# Designing a minibinder against methanesulfonate monooxygenase small subunit

The target is the methanesulfonate monooxygenase small subunit from Pseudomonadota.

Target sequence: MQNETAIRDLIARTCLALDGNDYPAYLKLCATDFRYRITAYSPEIRKDMNWLEKDRKGMKDLLDLLPKQNMDRTPLTRHFSLFLVEPASGEGCVKVTSALQLFRTERQGGDTSLVAVGKYIDEIRVDAEGAAELVDREVRLDTRMLGKGYHVPF

Starting binder sequence: MTEKEKLRKKRAKELLEELEEYLDYIYKEFEDYDDGDDDDHDKDKELFGEFIYPIQKFINELKEFLKQ

Co-folded model of the target and the binder:
Amino acid sequence: MQNETAIRDLIARTCLALDGNDYPAYLKLCATDFRYRITAYSPEIRKDMNWLEKDRKGMKDLLDLLPKQNMDRTPLTRHFSLFLVEPASGEGCVKVTSALQLFRTERQGGDTSLVAVGKYIDEIRVDAEGAAELVDREVRLDTRMLGKGYHVPF
Amino acid sequence: MTEKEKLRKKRAKELLEELEEYLDYIYKEFEDYDDGDDDDHDKDKELFGEFIYPIQKFINELKEFLKQ
């Protein structure tokens, strides 16, 4: 059975949910054992910069705070491209590498800028029926910094 | 000090300056959200702490590298 369509659909749905600020929809795509982290590499000192690490509860707590914050809610648009699907060690799990480009569009005038470039390094569990869920997401940033939208997941 | 080591320290100093500017940006964002009267103020501090502490930690690592 073709799993690549379900995998691509899952990643697309995470992007659409985040773009639409639909955090309950985003969390429904995440496994109960979901983990999330944002990283970048520093060749200067040969170490990873670990900007955020959350389990599912931590992510839910973060996302529950966002509607209460008086933070910038300028639209963000995620474009992703699926690069690789590889076997992973967990039962029914695959490792999925996608390219990520994050665009910010100003409400006035529509000026659009590319604010993040990196990869999703995902662990995705596919059950016997072919339904997929997100188990682990590392956002590996080439842009290195979190940018102006630092409080919103990538 | 080798030329490669000089370049790496220069790059590390540039990264340090960039991170310090970004940290200043985040602190200014927090000041803009601080109304002082809301019970949610402690939750705002907790949220900003989630992003500030990893940056400060890496800034400290850069400063240690630059001392060598």

Every structure here, and every gain, loss or tie, is a computed estimate rather than a measurement.

1. Q: How does the starting binder respond to R8E+E18M+Y33S?

A: This candidate is predicted to be harmless. Binder R8 hydrogen-bonds to the backbone of target E44 but sits near the like-charged target R46; E8 gives up that bond for a salt bridge with R46. M18 keeps the contact with target M145, while the smaller S33 leaves target M71 and bonds to N70 through its backbone. These trades may cancel out. The starting design remains the running best.

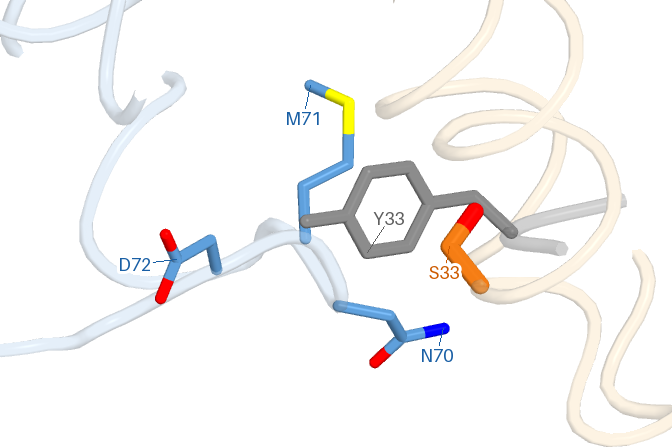
Y33S beside target N70, M71 and D72, with the old side chain in gray, the new one in orange and target residues in blue. Here and below, any dashes link polar atoms that lie close in one sampled model; the text goes by what most predictions agree on, which may be fewer bonds.

2. Q: What comes of L15F+Y22Q, both in the binder's first helix?

A: The pair is predicted to be helpful. L15 touches target E44 and R144, and the larger F15 also reaches M49 and M145, whose flexible, greasy side chains suit an aromatic ring. Q22 preserves the tyrosine's contact with target L146 and hydrogen bond to the G147 backbone, and adds M145. Fuller packing is a plausible cause, though neither change is tested alone. Both are carried forward in the new running best.

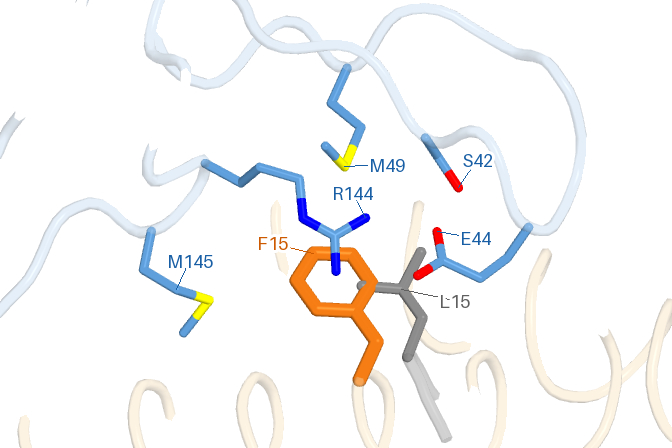
L15F with target S42, E44, M49, R144 and M145.

3. Q: How does the running best fare with R8E+Y25W?

A: It suffers, as the combination is predicted to be harmful. E8 again trades the bond to target E44 for a salt bridge with R46. W25 still lies against target K148 and Y150 but lacks the tyrosine's hydrogen bond to D72, and binder Q22 loses its packing against target L146 and G147. Since R8E was tolerated in candidate 1, the bulky tryptophan is the likelier culprit. Neither change is kept.

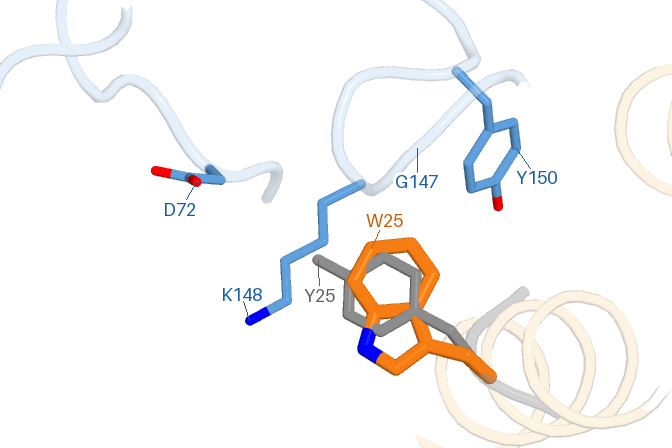
Y25W with target D72, G147, K148 and Y150.

4. Q: What is the effect of D35Y+E61D+L66I?

A: Together they are predicted to be harmless. Binder positions 35 and 66 have no lasting contact with the target before or after. In the second helix, the shorter D61 no longer rests against target K47 but retains the salt bridge, which suggests that either acid can serve. With nothing gained overall, the running best stands.

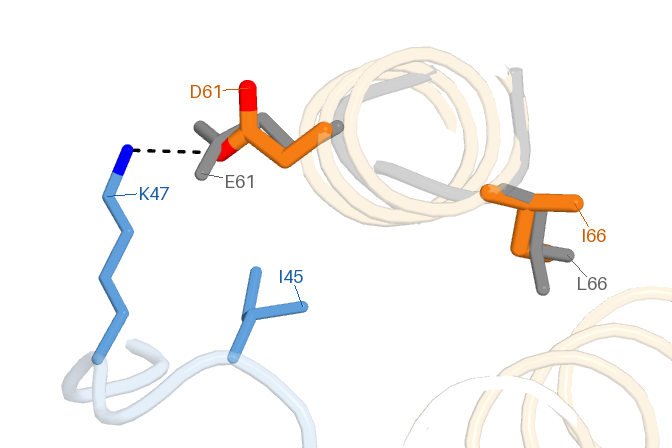
E61D and L66I with target I45 and K47.

5. Q: What happens when the binder's second helix takes F48H+P54L?

A: The result is predicted to be harmful. Binder F48 leans on target M71, whereas H48 instead touches and hydrogen-bonds to Y150. Binder E29 loses its own bonds to target Y150 and the D72 backbone, so the new bond may merely replace existing ones. L54 meets target W51, as the proline does. The candidate is dropped.

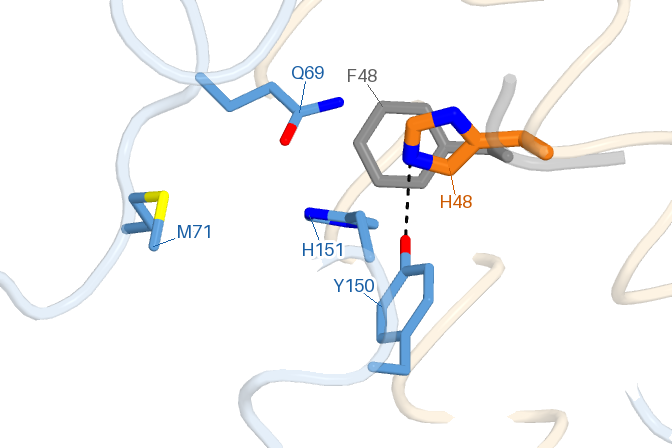
F48H with target Q69, M71, Y150 and H151.

6. Q: Where does R8Y+F15K leave the design?

A: Far behind, for it is predicted to be very harmful. Y8 loses the hold on target E44 and only grazes R46. K15 bonds to the backbone of target R144, but the phenylalanine's packing against E44, M49, R144 and M145 disappears. A polar bond is probably poor compensation for that covered surface, especially with a lysine near an arginine. Both changes are discarded.

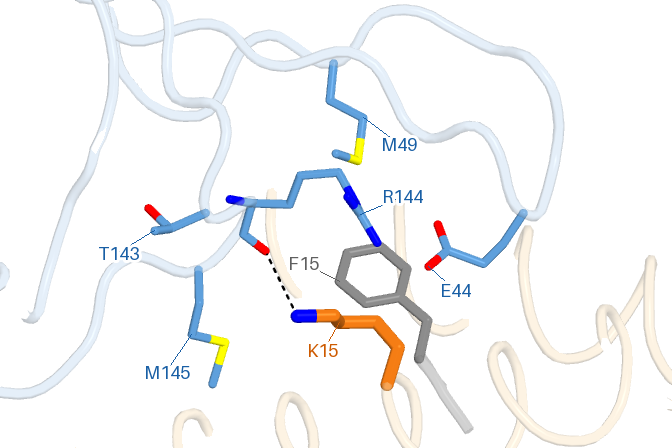
F15K with target E44, M49, T143, R144 and M145.

7. Q: How does F15M+Q22Y compare with the running best?

A: This pairing is predicted to be harmful. M15 retains target M49 and R144 but misses E44 and M145. The restored Y22 makes the same contacts as glutamine along target M145 to G147, including the backbone bond. The contacts therefore point toward the lost ring at binder position 15, without proving it. F15 and Q22 stay.

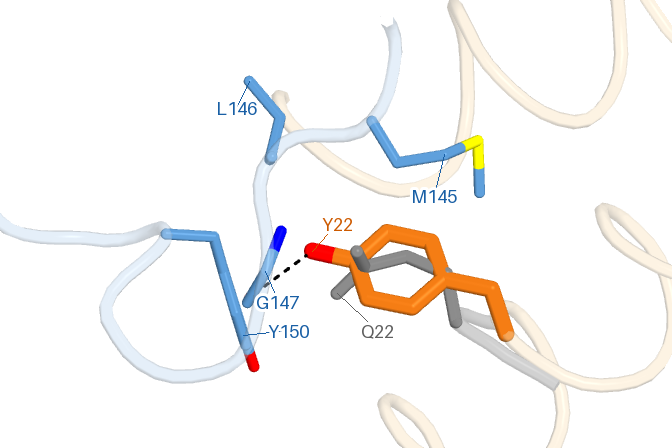
Q22Y with target M145, L146, G147 and Y150.

8. Q: What does R8Q+Q22V do?

A: It is predicted to be very harmful. Q8 preserves the arginine's contact and backbone bond with target E44 and removes the like-charge pairing with R46. V22, short and unable to hydrogen-bond through its side chain, touches only target M145, losing L146 and the bond to G147. That lost grip on the target loop seems the stronger explanation. The running best is unchanged.

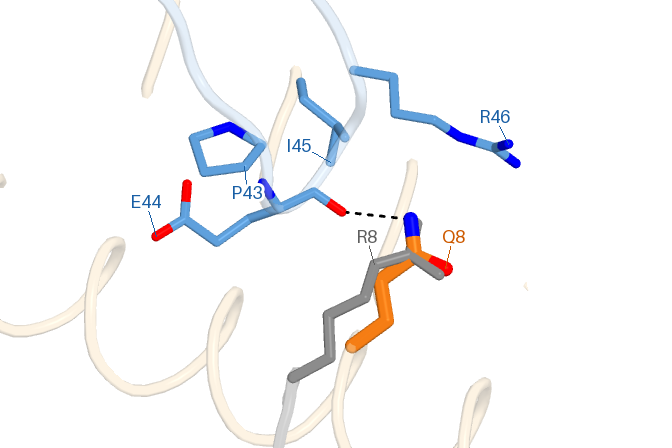
R8Q with target P43, E44, I45 and R46.

9. Q: What follows from R8Y+I55F+E61M?

A: The trio is predicted to be very harmful. Y8 abandons target E44 and just brushes P43 and R46. M61 lies against target I45 and K47 but cannot form the glutamate's salt bridge. F55 keeps target W51 and reaches L146, which binder Q22 stops touching, perhaps through crowding. The added hydrophobic contact apparently fails to repay the lost polar bonds, and nothing is carried forward.

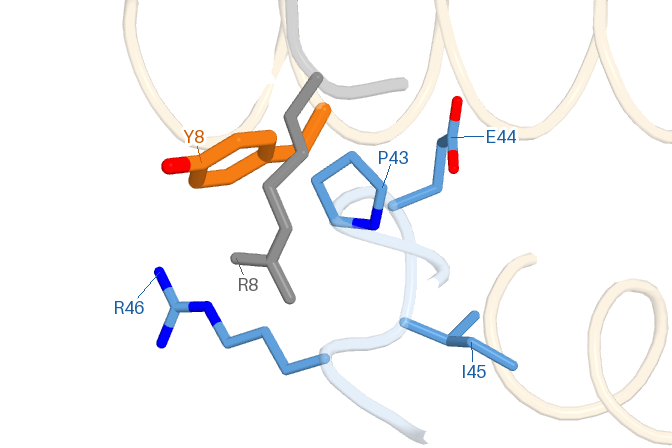
R8Y with target P43, E44, I45 and R46.

10. Q: How does the binder take Y25F+Y33H?

A: These changes are predicted to be harmless. F25 loses the hydrogen bond to target D72 yet still rests on K148 and Y150, suggesting that the ring matters more than the hydroxyl. In the binder's loop, Y33 touches target Q69, while H33 only skims Q69 and N70. As in candidate 1, position 33 looks forgiving. The tie leaves the running best in place.

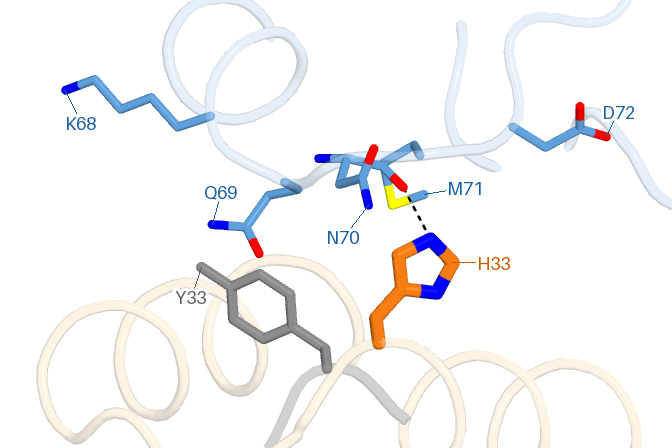
Y33H with target K68, Q69, N70, M71 and D72.

11. Q: What is the outcome of Q22W+E29F?

A: The two together are predicted to be harmful. W22 touches target M145 and L146 but, like valine, misses the G147 backbone bond that glutamine and tyrosine make. F29 has no stable contact, whereas E29 bonds to target Y150 and the D72 backbone. Binder Y25 also slips off target Y150. Larger rings seem a poor substitute for these hydrogen bonds, and neither is kept.

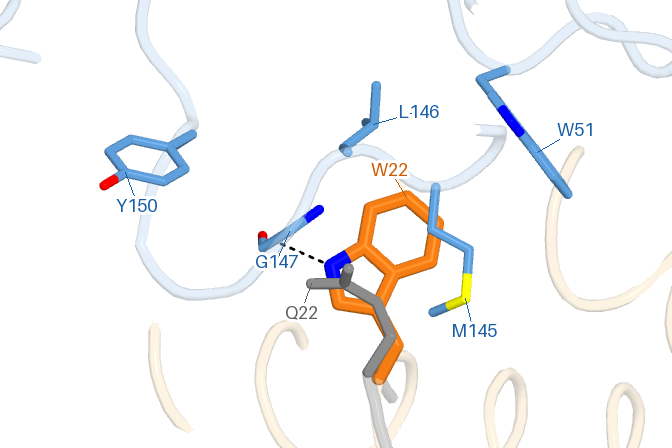
Q22W with target W51, M145, L146, G147 and Y150.

12. Q: How does L19K+E29Q+F48Q turn out?

A: This set is predicted to be very harmful. K19 keeps target W51 and bonds to the R144 backbone, but loses M145 and brings charge into a greasy patch. Q29 lets go of target D72 and Y150, and Q48 of M71, with no steady replacements. Several sites weaken at once, so the blame cannot be assigned to one. The candidate is set aside.

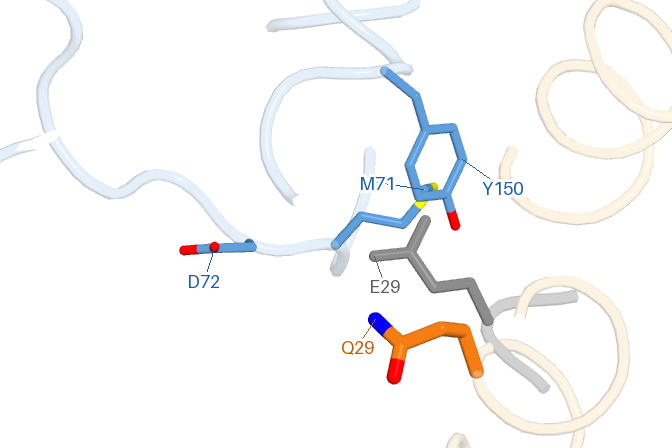
E29Q with target M71, D72 and Y150.

13. Q: What results from E29D+L47I+F58H?

A: The combination is predicted to be helpful. H58 retains the phenylalanine's contacts with target I45, M49 and W51 and turns a simple contact with S42 into a hydrogen bond. D29 keeps its bond to target Y150, though not to D72. I47 stays on target L62 and L65, exchanging Q69 and M71 for D61, which also gains a salt bridge from binder K43. The new polar pairings may explain the gain, but no change is isolated. All three enter the running best.

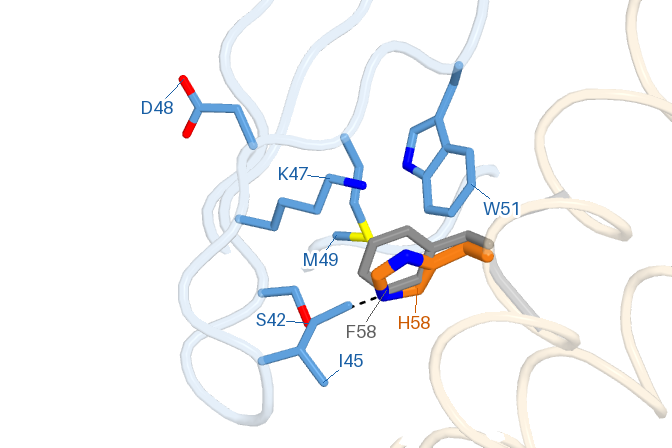
F58H with target S42, I45, K47, D48, M49 and W51.

14. Q: What does the running best make of D24S+Y25W+K43F?

A: The candidate is predicted to be harmful. Binder position 24 makes no lasting target contact in either form. W25 holds target K148 but loses Y150, and F43 exchanges the lysine's salt bridge with target D61 for contact with L65. Either loss could be responsible, and none of the changes is retained.

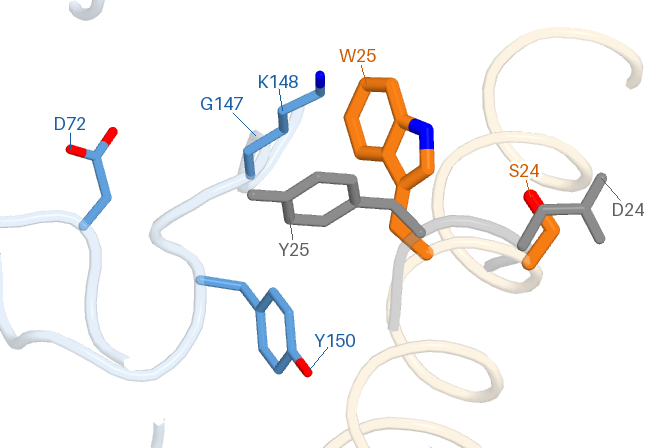
Y25W and D24S with target D72, G147, K148 and Y150.

15. Q: How does Y25W+I55A perform?

A: It is predicted to be very harmful. This time W25 keeps both target K148 and Y150 and adds a bond to the K148 backbone, while A55 still touches target W51. These contacts do not explain so large a drop. Alanine may leave a gap where isoleucine fills space, and every candidate containing W25 has fallen behind. The running best holds.

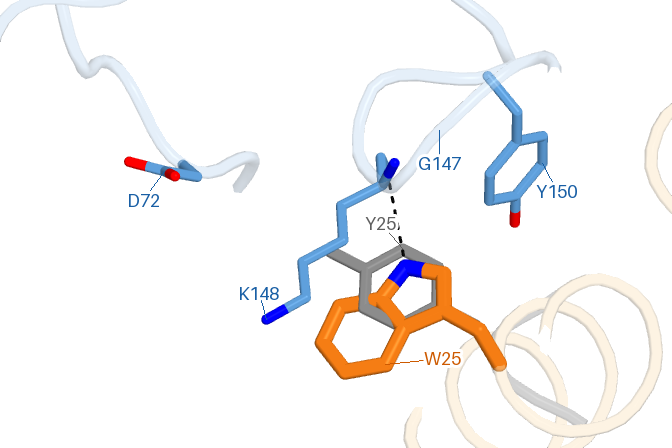
Y25W with target D72, G147, K148 and Y150.

16. Q: What happens with A12K+Y25D+F51M?

A: These are predicted to be very harmful in combination. Binder F51 nestles among target L52, L62, Y150 and H151, of which M51 keeps only Y150. D25 loses target K148 and scarcely reaches Y150. K12 touches target E44 as alanine does, but binder R8 loses its hold there. Removing the aromatic rings around target Y150 is a likely cause. The changes are rejected.

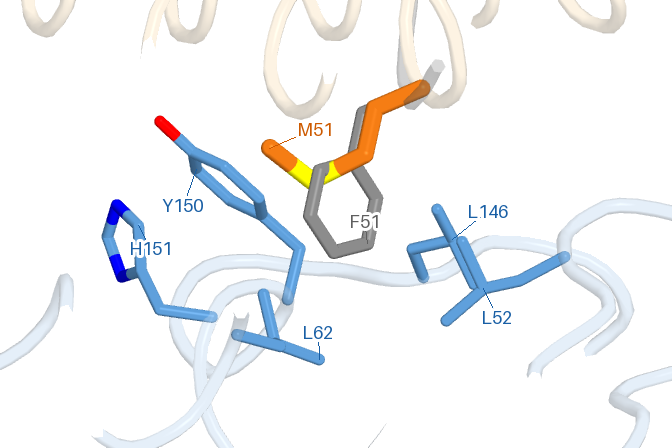
F51M with target L52, L62, L146, Y150 and H151.

17. Q: What is the consequence of I26E+I55A?

A: The pair is predicted to be very harmful. E26 leaves the isoleucine's partner, target Y150, to hydrogen-bond with H151, and A55 hardly reaches target W51. Binder Y25 also loses its contact with target Y150, and D29 its bond to it. A new salt bridge from binder E21 to target K148 apparently cannot offset the thinner packing on these aromatic residues. Both isoleucines stay.

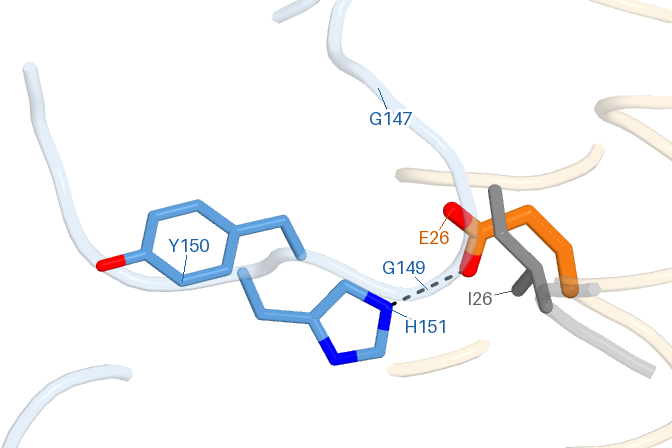
I26E with target G147, G149, Y150 and H151.

18. Q: How does Y25N+I55S measure up?

A: This candidate is predicted to be harmful. N25 loses the tyrosine's contacts with target K148 and Y150, and S55 makes only glancing contact with target W51. Both small polar side chains probably leave uncovered the surfaces that the larger originals shield. Neither is adopted.

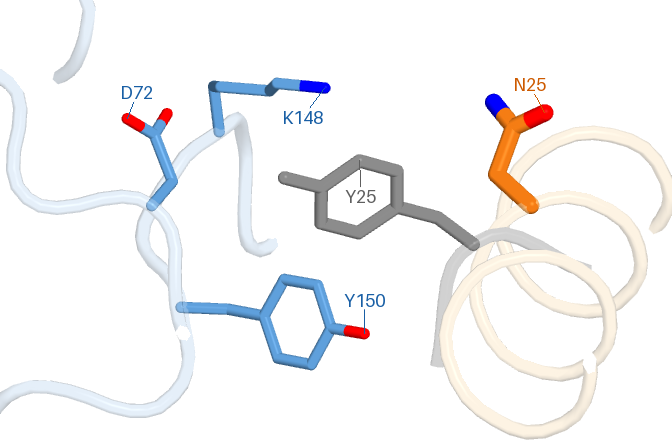
Y25N with target D72, K148 and Y150.

The overall best is candidate 13, which carries L15F+Y22Q+E29D+L47I+F58H. It is predicted to improve on the start, and its interface is modelled with confidence.

Final binder sequence: MTEKEKLRKKRAKEFLEELEEQLDYIYKDFEDYDDGDDDDHDKDKEIFGEFIYPIQKHINELKEFLKQ

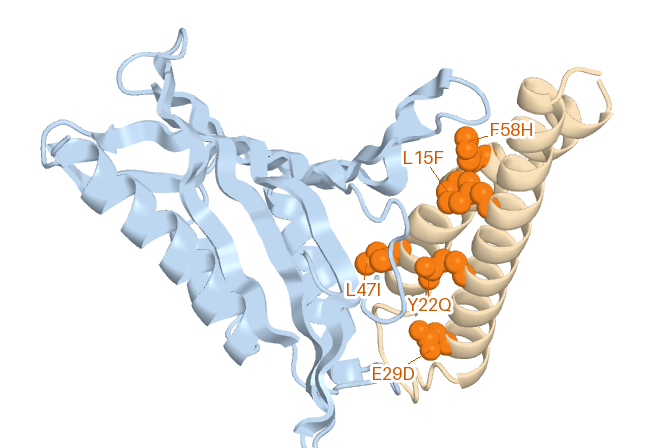
The final complex, with the target in pale blue, the binder in pale orange and side chains that differ from the start as orange spheres.

What does this target want from a binder? Because the changes come in groups, preferences at single positions are inferences, but the predictions favor hydrophobic cover of target M49, W51, M145 and Y150, edged with polar bonds.

In the binder's first helix, they favor an aromatic F15 and a nonpolar L19 against target M145. Position 22 needs to reach the target G147 backbone, as glutamine and tyrosine do. Around target Y150, the preference is for tyrosine or phenylalanine at binder position 25, a hydrophobic I26 and an acid at 29.

In the second helix, the predictions favor I47 against target L62 and L65, F48 against M71, F51 among L52, L62, Y150 and H151, and a medium-sized I55 on W51. Binder H58 combines ring packing with a bond to target S42. Binder K43 and an acid at position 61 supply salt bridges to target D61 and K47, respectively. Binder positions 18, 33, 35 and 66 appear more tolerant.

The predictions disfavor tyrosine at binder position 8, valine or tryptophan at 22, tryptophan or small polar residues at 25, and either shrinking or enlarging I55. They also disfavor charge at 15, 19 or 26, where a new hydrogen bond comes at the cost of hydrophobic packing.